Side-chain edits in a nanobody against an archaeal RimK-like domain

A phenylalanine, one residue from the end of the chain, marks a largely hydrophobic site on the target, a RimK-like ATPgrasp N-terminal domain-containing protein from a Candidatus Bathyarchaeota archaeon. All structures and outcomes here were computed, and real binding may differ.

Target sequence: MNYKYAVCAQPLIGHIATYKAFFGKCDSNDEKVNEISKKVYETFKIPICKLHMQHVDGETYLCGLQHLTLEEISPSDISAISSHISAILGRGEFN

Starting nanobody: DVQLVESGGGLVQAGGSLGLSCAASGTIGIVFAMGWYRQAPGKQREMVATSFAGGNTNYADSAKGRFTISRDNAKNTVYLQMNSLKPEDTAVYYCNYIFLTPPATLKQYWGQGTQVTVSS

Predicted starting complex, target first:
């Protein structure tokens, strides 16, 4: 498993959180996390990944992007990914 | 590498039945969708039936009530049972898998196609 990083806008001085991102959505209620995830997906077109984000002083910054391993994919992740795929196929947009 | 091997196509009279199968082999991780598509000459490829990992299935309107998709997860095989065949069902039928390959890269693979010809 290779580590891949997006350009980090800030030094790594706050706490780091990791989020699974599927088609631009994270399992998080944090508005900033989901906004970043959406922009990352729109820019890089990587539908299944981990995002590393720094939270400091109420701000959220993207610090890294990494592939998931198969072992990290849970049954609930499979359901979420499948639901995204079903919706995309229903719209005729999967390529 | 992943290989999709289709079988079961052929010539059949209208009103008849035909069973298609598609087996996947090679390094295949989690499978999200297994489906059947078809393309008649001069027409766009269209979905016939898709089976999703969550248990849901989708059928094209033209296939509902006549065609049944099923899967054997142990064999990584998807099937399409086609009953009450019509000349309009004549097409090349393609299987399609959407799945992860290691490490967790999303892939879509197509079979090479199998011809189904329904005569009057």
């Amino acid at each position: 498993m290779n580590y891949k990083y997006a350009v980090c806008a800030q030094p790594l001085i706050g706490h780091i959180a990791t989020y699974k991102a599927f088609f631009g959505k994270c399992d998080s209620n944090d508005e900033k996390v989901n906004e970043i995830s959406k922009k990352v997906y729109e820019t890089f077109k990587i539908p299944i990944c981990k995002l590393h984000m720094q939270h400091v002083d109420g701000e959220t910054y993207l610090c890294g992007l990494q592939h998931l391993t198969l072992e990290e994919i849970s049954p609930s992740d499979i359901s979420a990914i499948s639901s995204h795929i079903s919706a995309i196929l229903g719209r005729g947009e999967f390529n | 590498d992943v290989q999709l091997v289709e079988s079961g196509g052929g010539l059949v009279q209208a009103g008849g039945s035909l069973g298609l199968s598609c087996a996947a082999s090679g390094t295949i991780g989690i499978v999200f969708a297994m489906g059947w598509y078809r393309q008649a000459p001069g027409k766009q490829r269209e979905m016939v039936a898709t089976s999703f990992a969550g248990g849901n299935t989708n059928y094209a309107d033209s296939a509902k009530g006549r065609f049944t998709i099923s899967r054997d997860n142990a064999k990584n095989t998807v099937y399409l049972q086609m009953n009450s065949l019509k000349p309009e069902d004549t097409a090349v039928y393609y299987c399609n898998y959407i799945f992860l390959t290691p490490p967790a890269t999303l892939k879509q693979y197509w079979g090479q196609g199998t011809q189904v010809t329904v005569s009057s």

Numbering is sequential along each chain, and all edits were in the nanobody. Initially, its CDR1 residues Ile30 and Phe32 and CDR2 residue Phe52 lay mainly against helical target residues. In CDR3, Ile98, Leu106 and Gln108 met target Phe94, while Ala104 made a backbone hydrogen bond with target Leu68. Each step was compared with the working design, the best so far, and its edits were kept only if it improved on that design.

The first step changed isoleucine 30 to valine and phenylalanine 52 to leucine, and the predicted effect was neutral. The smaller side chains still reached target Ile78 and Ser86, respectively, but no longer Ile73 and Leu89. New packing by binder Phe32 and Ala104 may have compensated. The starting design was retained.

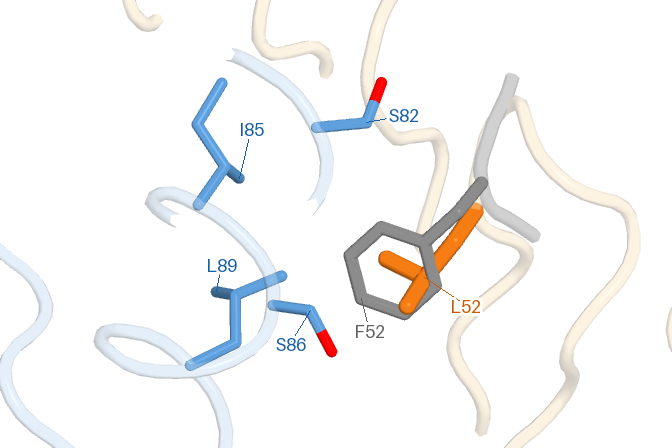
Phenylalanine 52 to leucine beside target Ser86 and Leu89, with the old side chain gray, the new one orange and target residues blue. Each close-up shows one of several predicted models, with close polar atoms joined by dashes; the description keeps to bonds found in a majority of the models.

Glycine 29 to glutamine with isoleucine 98 to glycine brought a large predicted loss, and the complex could not be modelled reliably. Binder Gly29 had only grazed target Leu70, whereas Ile98 had rested on target Ile85, Leu89 and Phe94. Stripping that hydrophobic side chain was a plausible cause.

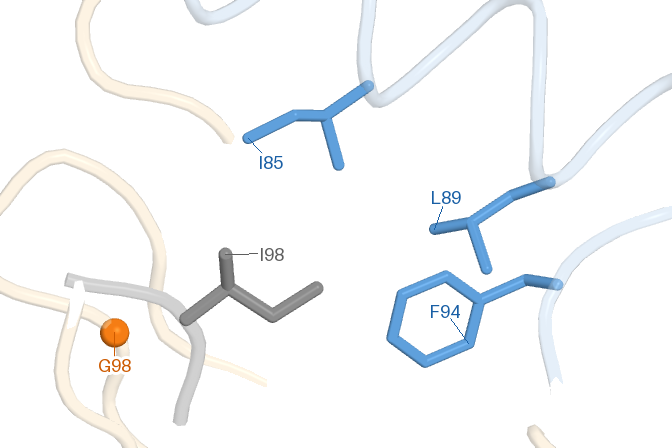
Isoleucine 98 to glycine near target Ile85, Leu89 and Phe94.

After proline 103 to methionine and leucine 106 to glycine, the modelled interface deteriorated sharply, leaving no dependable binding arrangement. Binder Pro103 had touched target His67, and Leu106 had nestled among target Phe23, Pro47, Ile48 and Phe94. The pair probably both emptied a hydrophobic hollow and loosened CDR3.

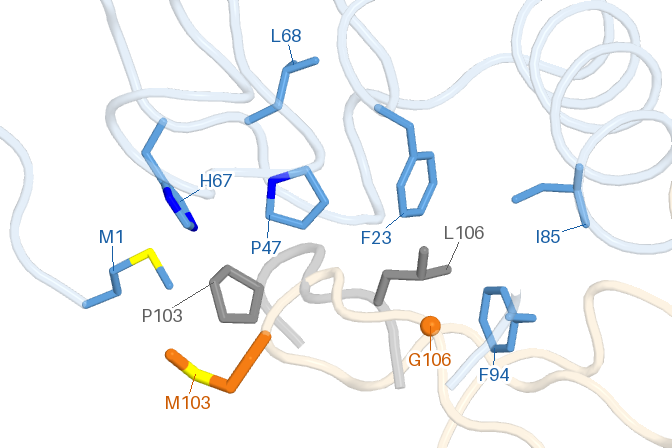
Leucine 106 to glycine and proline 103 to methionine near target Phe23, Pro47, His67 and Phe94.

Phenylalanine 52 to aspartate, paired with leucine 106 to isoleucine, was far inferior by the score. Binder Ile106 kept the leucine's partners. Asp52 hydrogen-bonded to target Ser86 but left target Leu89, suggesting that a charged group was a poor substitute for the ring, although the altered branching at 106 could also have mattered.

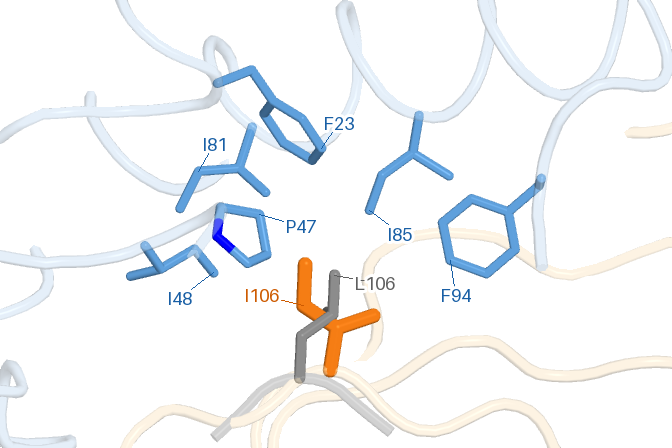
Leucine 106 to isoleucine among target Phe23, Pro47, Ile48 and Phe94.

With phenylalanine 32 to isoleucine and glycine 54 to serine, the modelled interface improved. The ring had spanned target Ile48, Ile78, Ile81 and Ile85, whereas the isoleucine sat on Ile81 and Ser82. Binder Ser54 reached target Ser79, Asn58 hydrogen-bonded to the backbone of target Ser86, and Leu100 moved from target Leu70 to Ile73. CDR3 gave up some packing on target Leu89 and Phe94, so the benefit may have come from a general reseating. Both edits entered the working design.

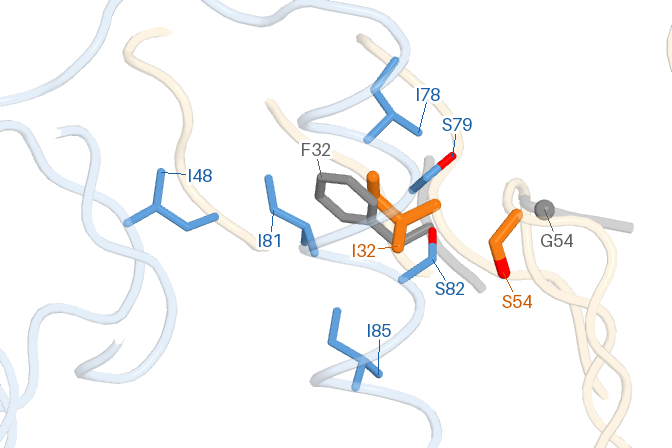
Phenylalanine 32 to isoleucine and glycine 54 to serine along target Ser79, Ile81 and Ser82.

The predicted effect of threonine 101 to tryptophan with leucine 106 to tryptophan was strongly negative. Binder Trp101 found no lasting partner. Trp106 lay on target Ile85 and Ile88, away from the leucine's partners Phe23 and Ile48, as though too bulky for the hollow. Binder Asn58 also lost its hydrogen bonding to target Ser86.

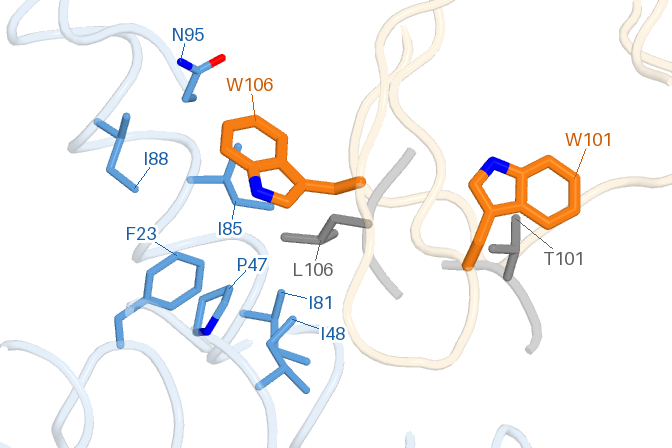
Leucine 106 to tryptophan and threonine 101 to tryptophan, with target Phe23, Ile48, Ile85 and Ile88.

A variant carrying isoleucine 32 to leucine and isoleucine 98 to valine was predicted to bind more weakly. Binder Leu32 gained packing on target Ile85 and a backbone hydrogen bond to target Ser82. However, the shorter Val98 kept target Phe94 while losing Ile85, and Asn58 lost its bond to the target Ser86 backbone. These losses may have outweighed the additions.

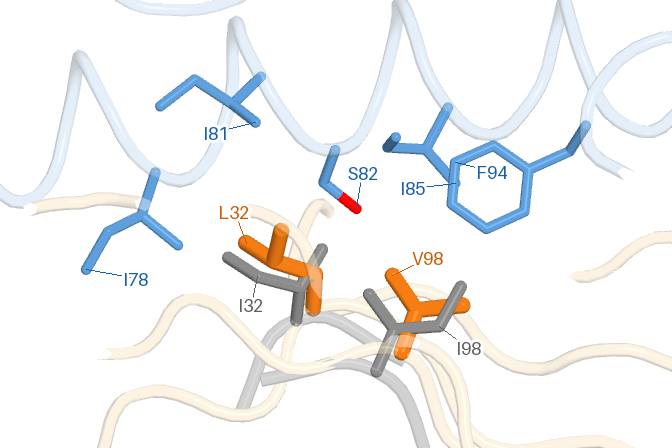
Isoleucine 32 to leucine and isoleucine 98 to valine beside target Ile81, Ile85 and Phe94.

Alanine 53 to glycine with proline 102 to arginine produced a predicted gain. Binder position 53 remained marginal to the interface. Arg102 preserved the proline's packing on target Leu70 and added a salt bridge to target Glu71, as suits a long side chain with a positive tip. That bridge was the likeliest explanation, though it was not tested alone. Binder Ile32 replaced Ile98 against target Ile85, and Asn58 lost its bond to the target backbone. Both edits were carried forward.

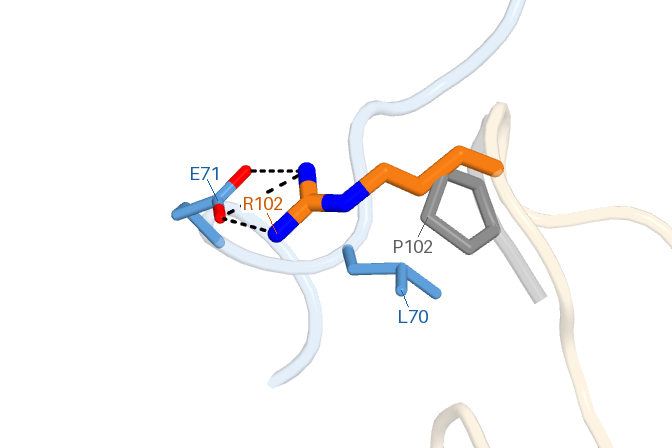
Proline 102 to arginine beside target Leu70 and Glu71.

Valine 31 to isoleucine with alanine 104 to methionine was inferior by the score. Binder residue 31 still only brushed target Ile78. Met104 extended the alanine's packing on target Leu68 and Ile73 to Ile48, Thr69 and Leu70, but the backbone hydrogen bond to Leu68 disappeared, and binder Pro103 left target His67.

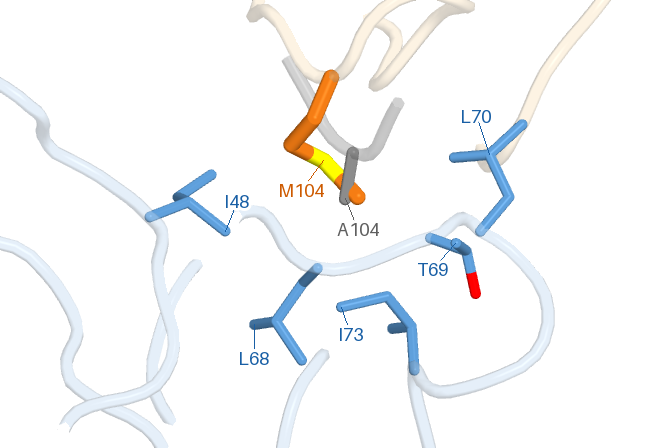
Alanine 104 to methionine among target Ile48, Leu68, Leu70 and Ile73.

For asparagine 58 to lysine with alanine 104 to methionine, the predicted effect was negative. Binder Lys58 bonded to the backbone of target Ser86, replacing the asparagine's bond to that residue. Met104 again packed more widely, while the backbone bond to target Leu68 and the contact with target His67 vanished.

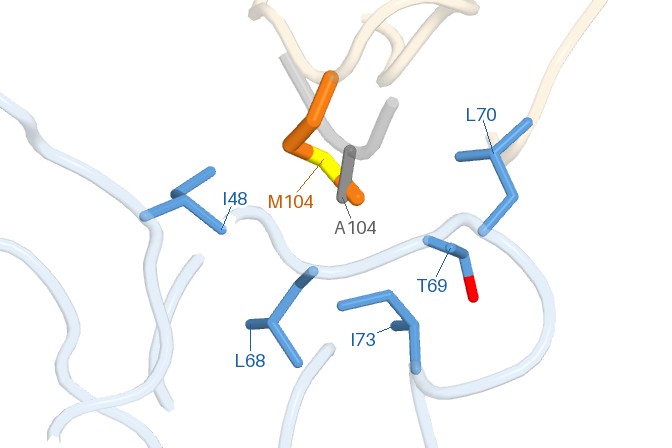
Alanine 104 to methionine beside target Leu68, Thr69 and Leu70.

Isoleucine 30 to leucine with alanine 104 to leucine gave a predicted loss. Binder Leu30 held target Leu70 and Ile73 but released Ile78. Leu104 made the same trade as methionine, suggesting that larger side chains here pushed the CDR3 backbone out of hydrogen-bonding position.

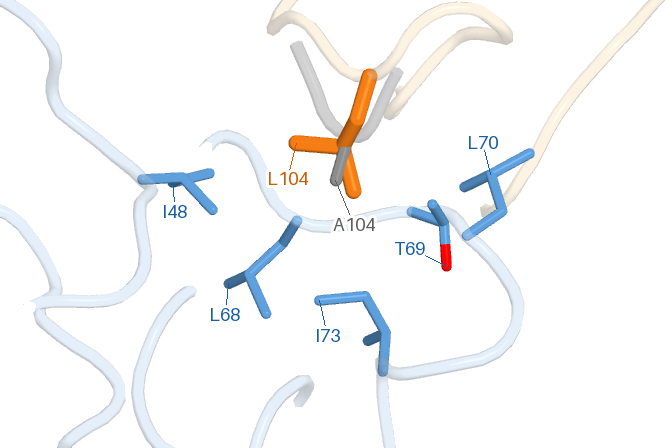
Alanine 104 to leucine among target Ile48, Leu68 and Ile73.

The modelled interface deteriorated greatly with serine 54 to tyrosine and leucine 100 to tyrosine. Binder Tyr54 exchanged target Ser79 for Pro75 and Ile78. Tyr100 reached beyond target Ile73 to Ile48 and Leu70 and bonded to the Leu68 backbone. It apparently displaced binder Ala104, which lost both its bond and its packing there, while Pro103 left target His67.

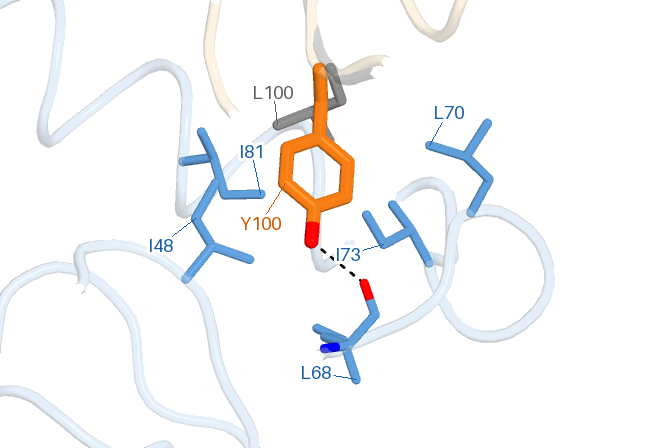
Leucine 100 to tyrosine near target Ile48, Leu68, Leu70 and Ile73.

Leucine 100 to arginine and arginine 102 to isoleucine yielded a large predicted loss and no credible placement of the nanobody. The pair put a charge where leucine had met target Ile73 and removed the partner of target Glu71, and either could have been costly.

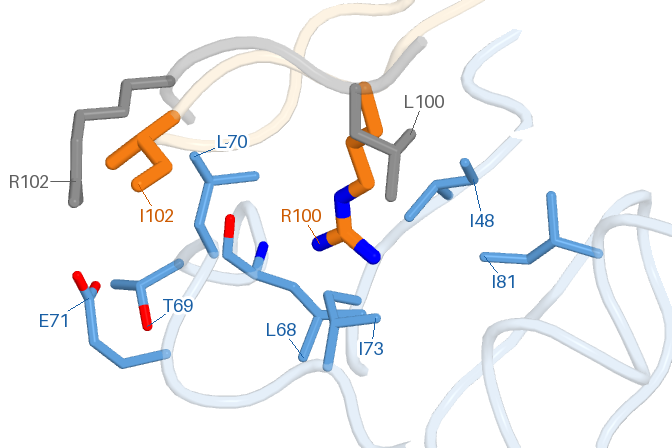
Leucine 100 to arginine and arginine 102 to isoleucine, overlaid on the earlier pose near target Glu71 and Ile73.

Isoleucine 30 to phenylalanine with leucine 100 to histidine was predicted to bind much more weakly, and its position on the target was uncertain. Both original side chains had leaned on target Ile73, where rigid rings, one of them polar, may have fitted poorly.

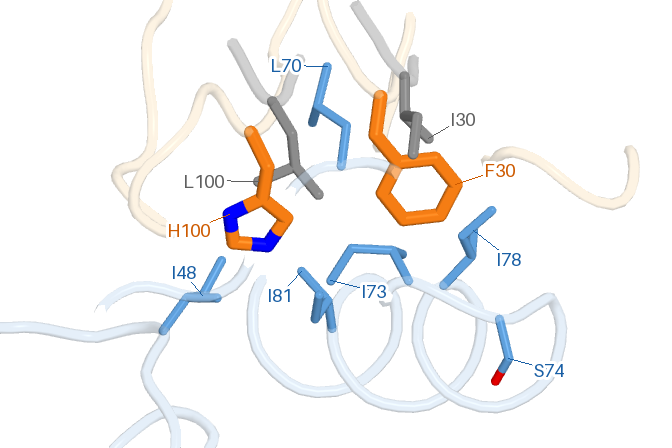
Isoleucine 30 to phenylalanine and leucine 100 to histidine, overlaid on the earlier pose around target Ile73 and Ile78.

Isoleucine 32 to asparagine with phenylalanine 52 to tyrosine scored as far inferior, without a trustworthy model of the complex. Binder Ile32 had covered target Ile81 and Ile85, and Phe52 had covered target Ser82, Ser86 and Leu89. Added polar groups may have been hard to bury against this helix.

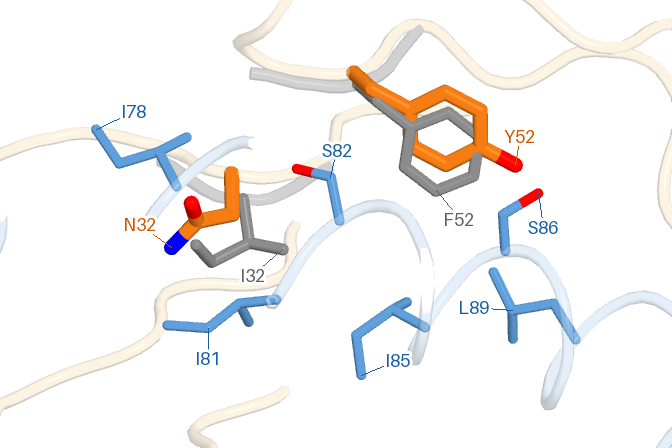
Phenylalanine 52 to tyrosine and isoleucine 32 to asparagine, overlaid on the earlier pose along target Ile81, Ile85 and Leu89.

Glycine 53 to leucine with alanine 104 to methionine had a strongly negative predicted effect. Binder Met104 again lacked the backbone bond to target Leu68. Leu53 pressed on target Ile78, while binder Ile30 lost that contact and Phe52 lost target Leu89, consistent with added bulk prying the loops off the helix.

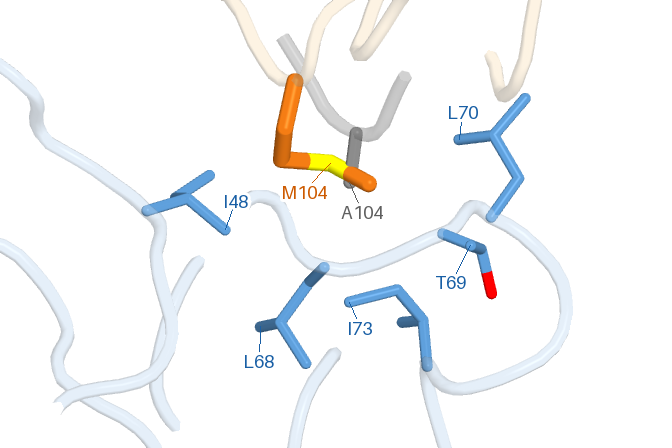
Alanine 104 to methionine near target Ile48, Leu68 and Ile73.

Leucine 100 to methionine with alanine 104 to tryptophan led to a large predicted loss, with no reliable complex to inspect. Both binder positions had adjoined target Ile73, and tryptophan probably overfilled the space beside target Leu68.

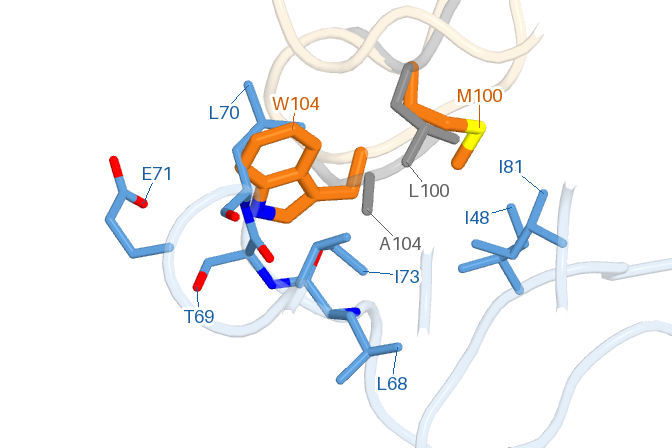
Alanine 104 to tryptophan and leucine 100 to methionine, overlaid on the earlier pose near target Leu68 and Ile73.

The best design combined phenylalanine 32 to isoleucine, glycine 54 to serine, alanine 53 to glycine and proline 102 to arginine. It was superior to the start by the score, and its interface was modelled with confidence.

Final nanobody: DVQLVESGGGLVQAGGSLGLSCAASGTIGIVIAMGWYRQAPGKQREMVATSFGSGNTNYADSAKGRFTISRDNAKNTVYLQMNSLKPEDTAVYYCNYIFLTRPATLKQYWGQGTQVTVSS

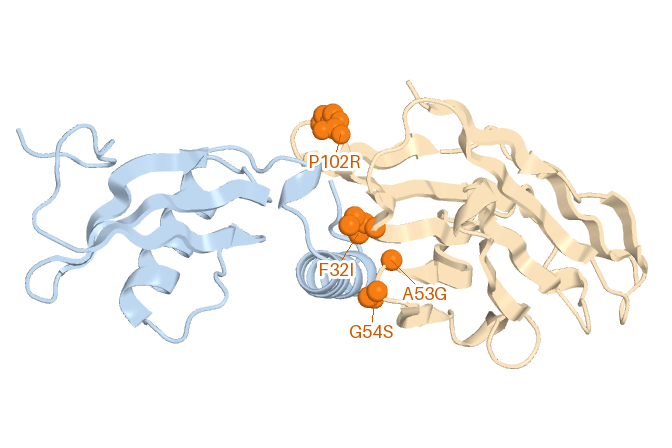
The final complex, with the target pale blue, the binder pale orange and side chains differing from the start as orange spheres.

Because edits came in pairs, individual preferences remain inferences. The predictions favor medium aliphatic binder side chains on the target's hydrophobic surface: Ile30 and Leu100 around target Ile73, Ile32 on target Ile81 and Ile85, Ile98 on target Phe94, and Leu106 among target Phe23, Pro47 and Ile48. They also favor Phe52 against target Leu89, small residues at binder positions 53 and 54, and Arg102 opposite target Glu71. Alanine at binder position 104 appears to preserve the backbone bond to target Leu68, which extra packing never made up for. They disfavor bulk at 53 and 104, rings at 100, and glycine, charged or polar replacements at the hydrophobic positions.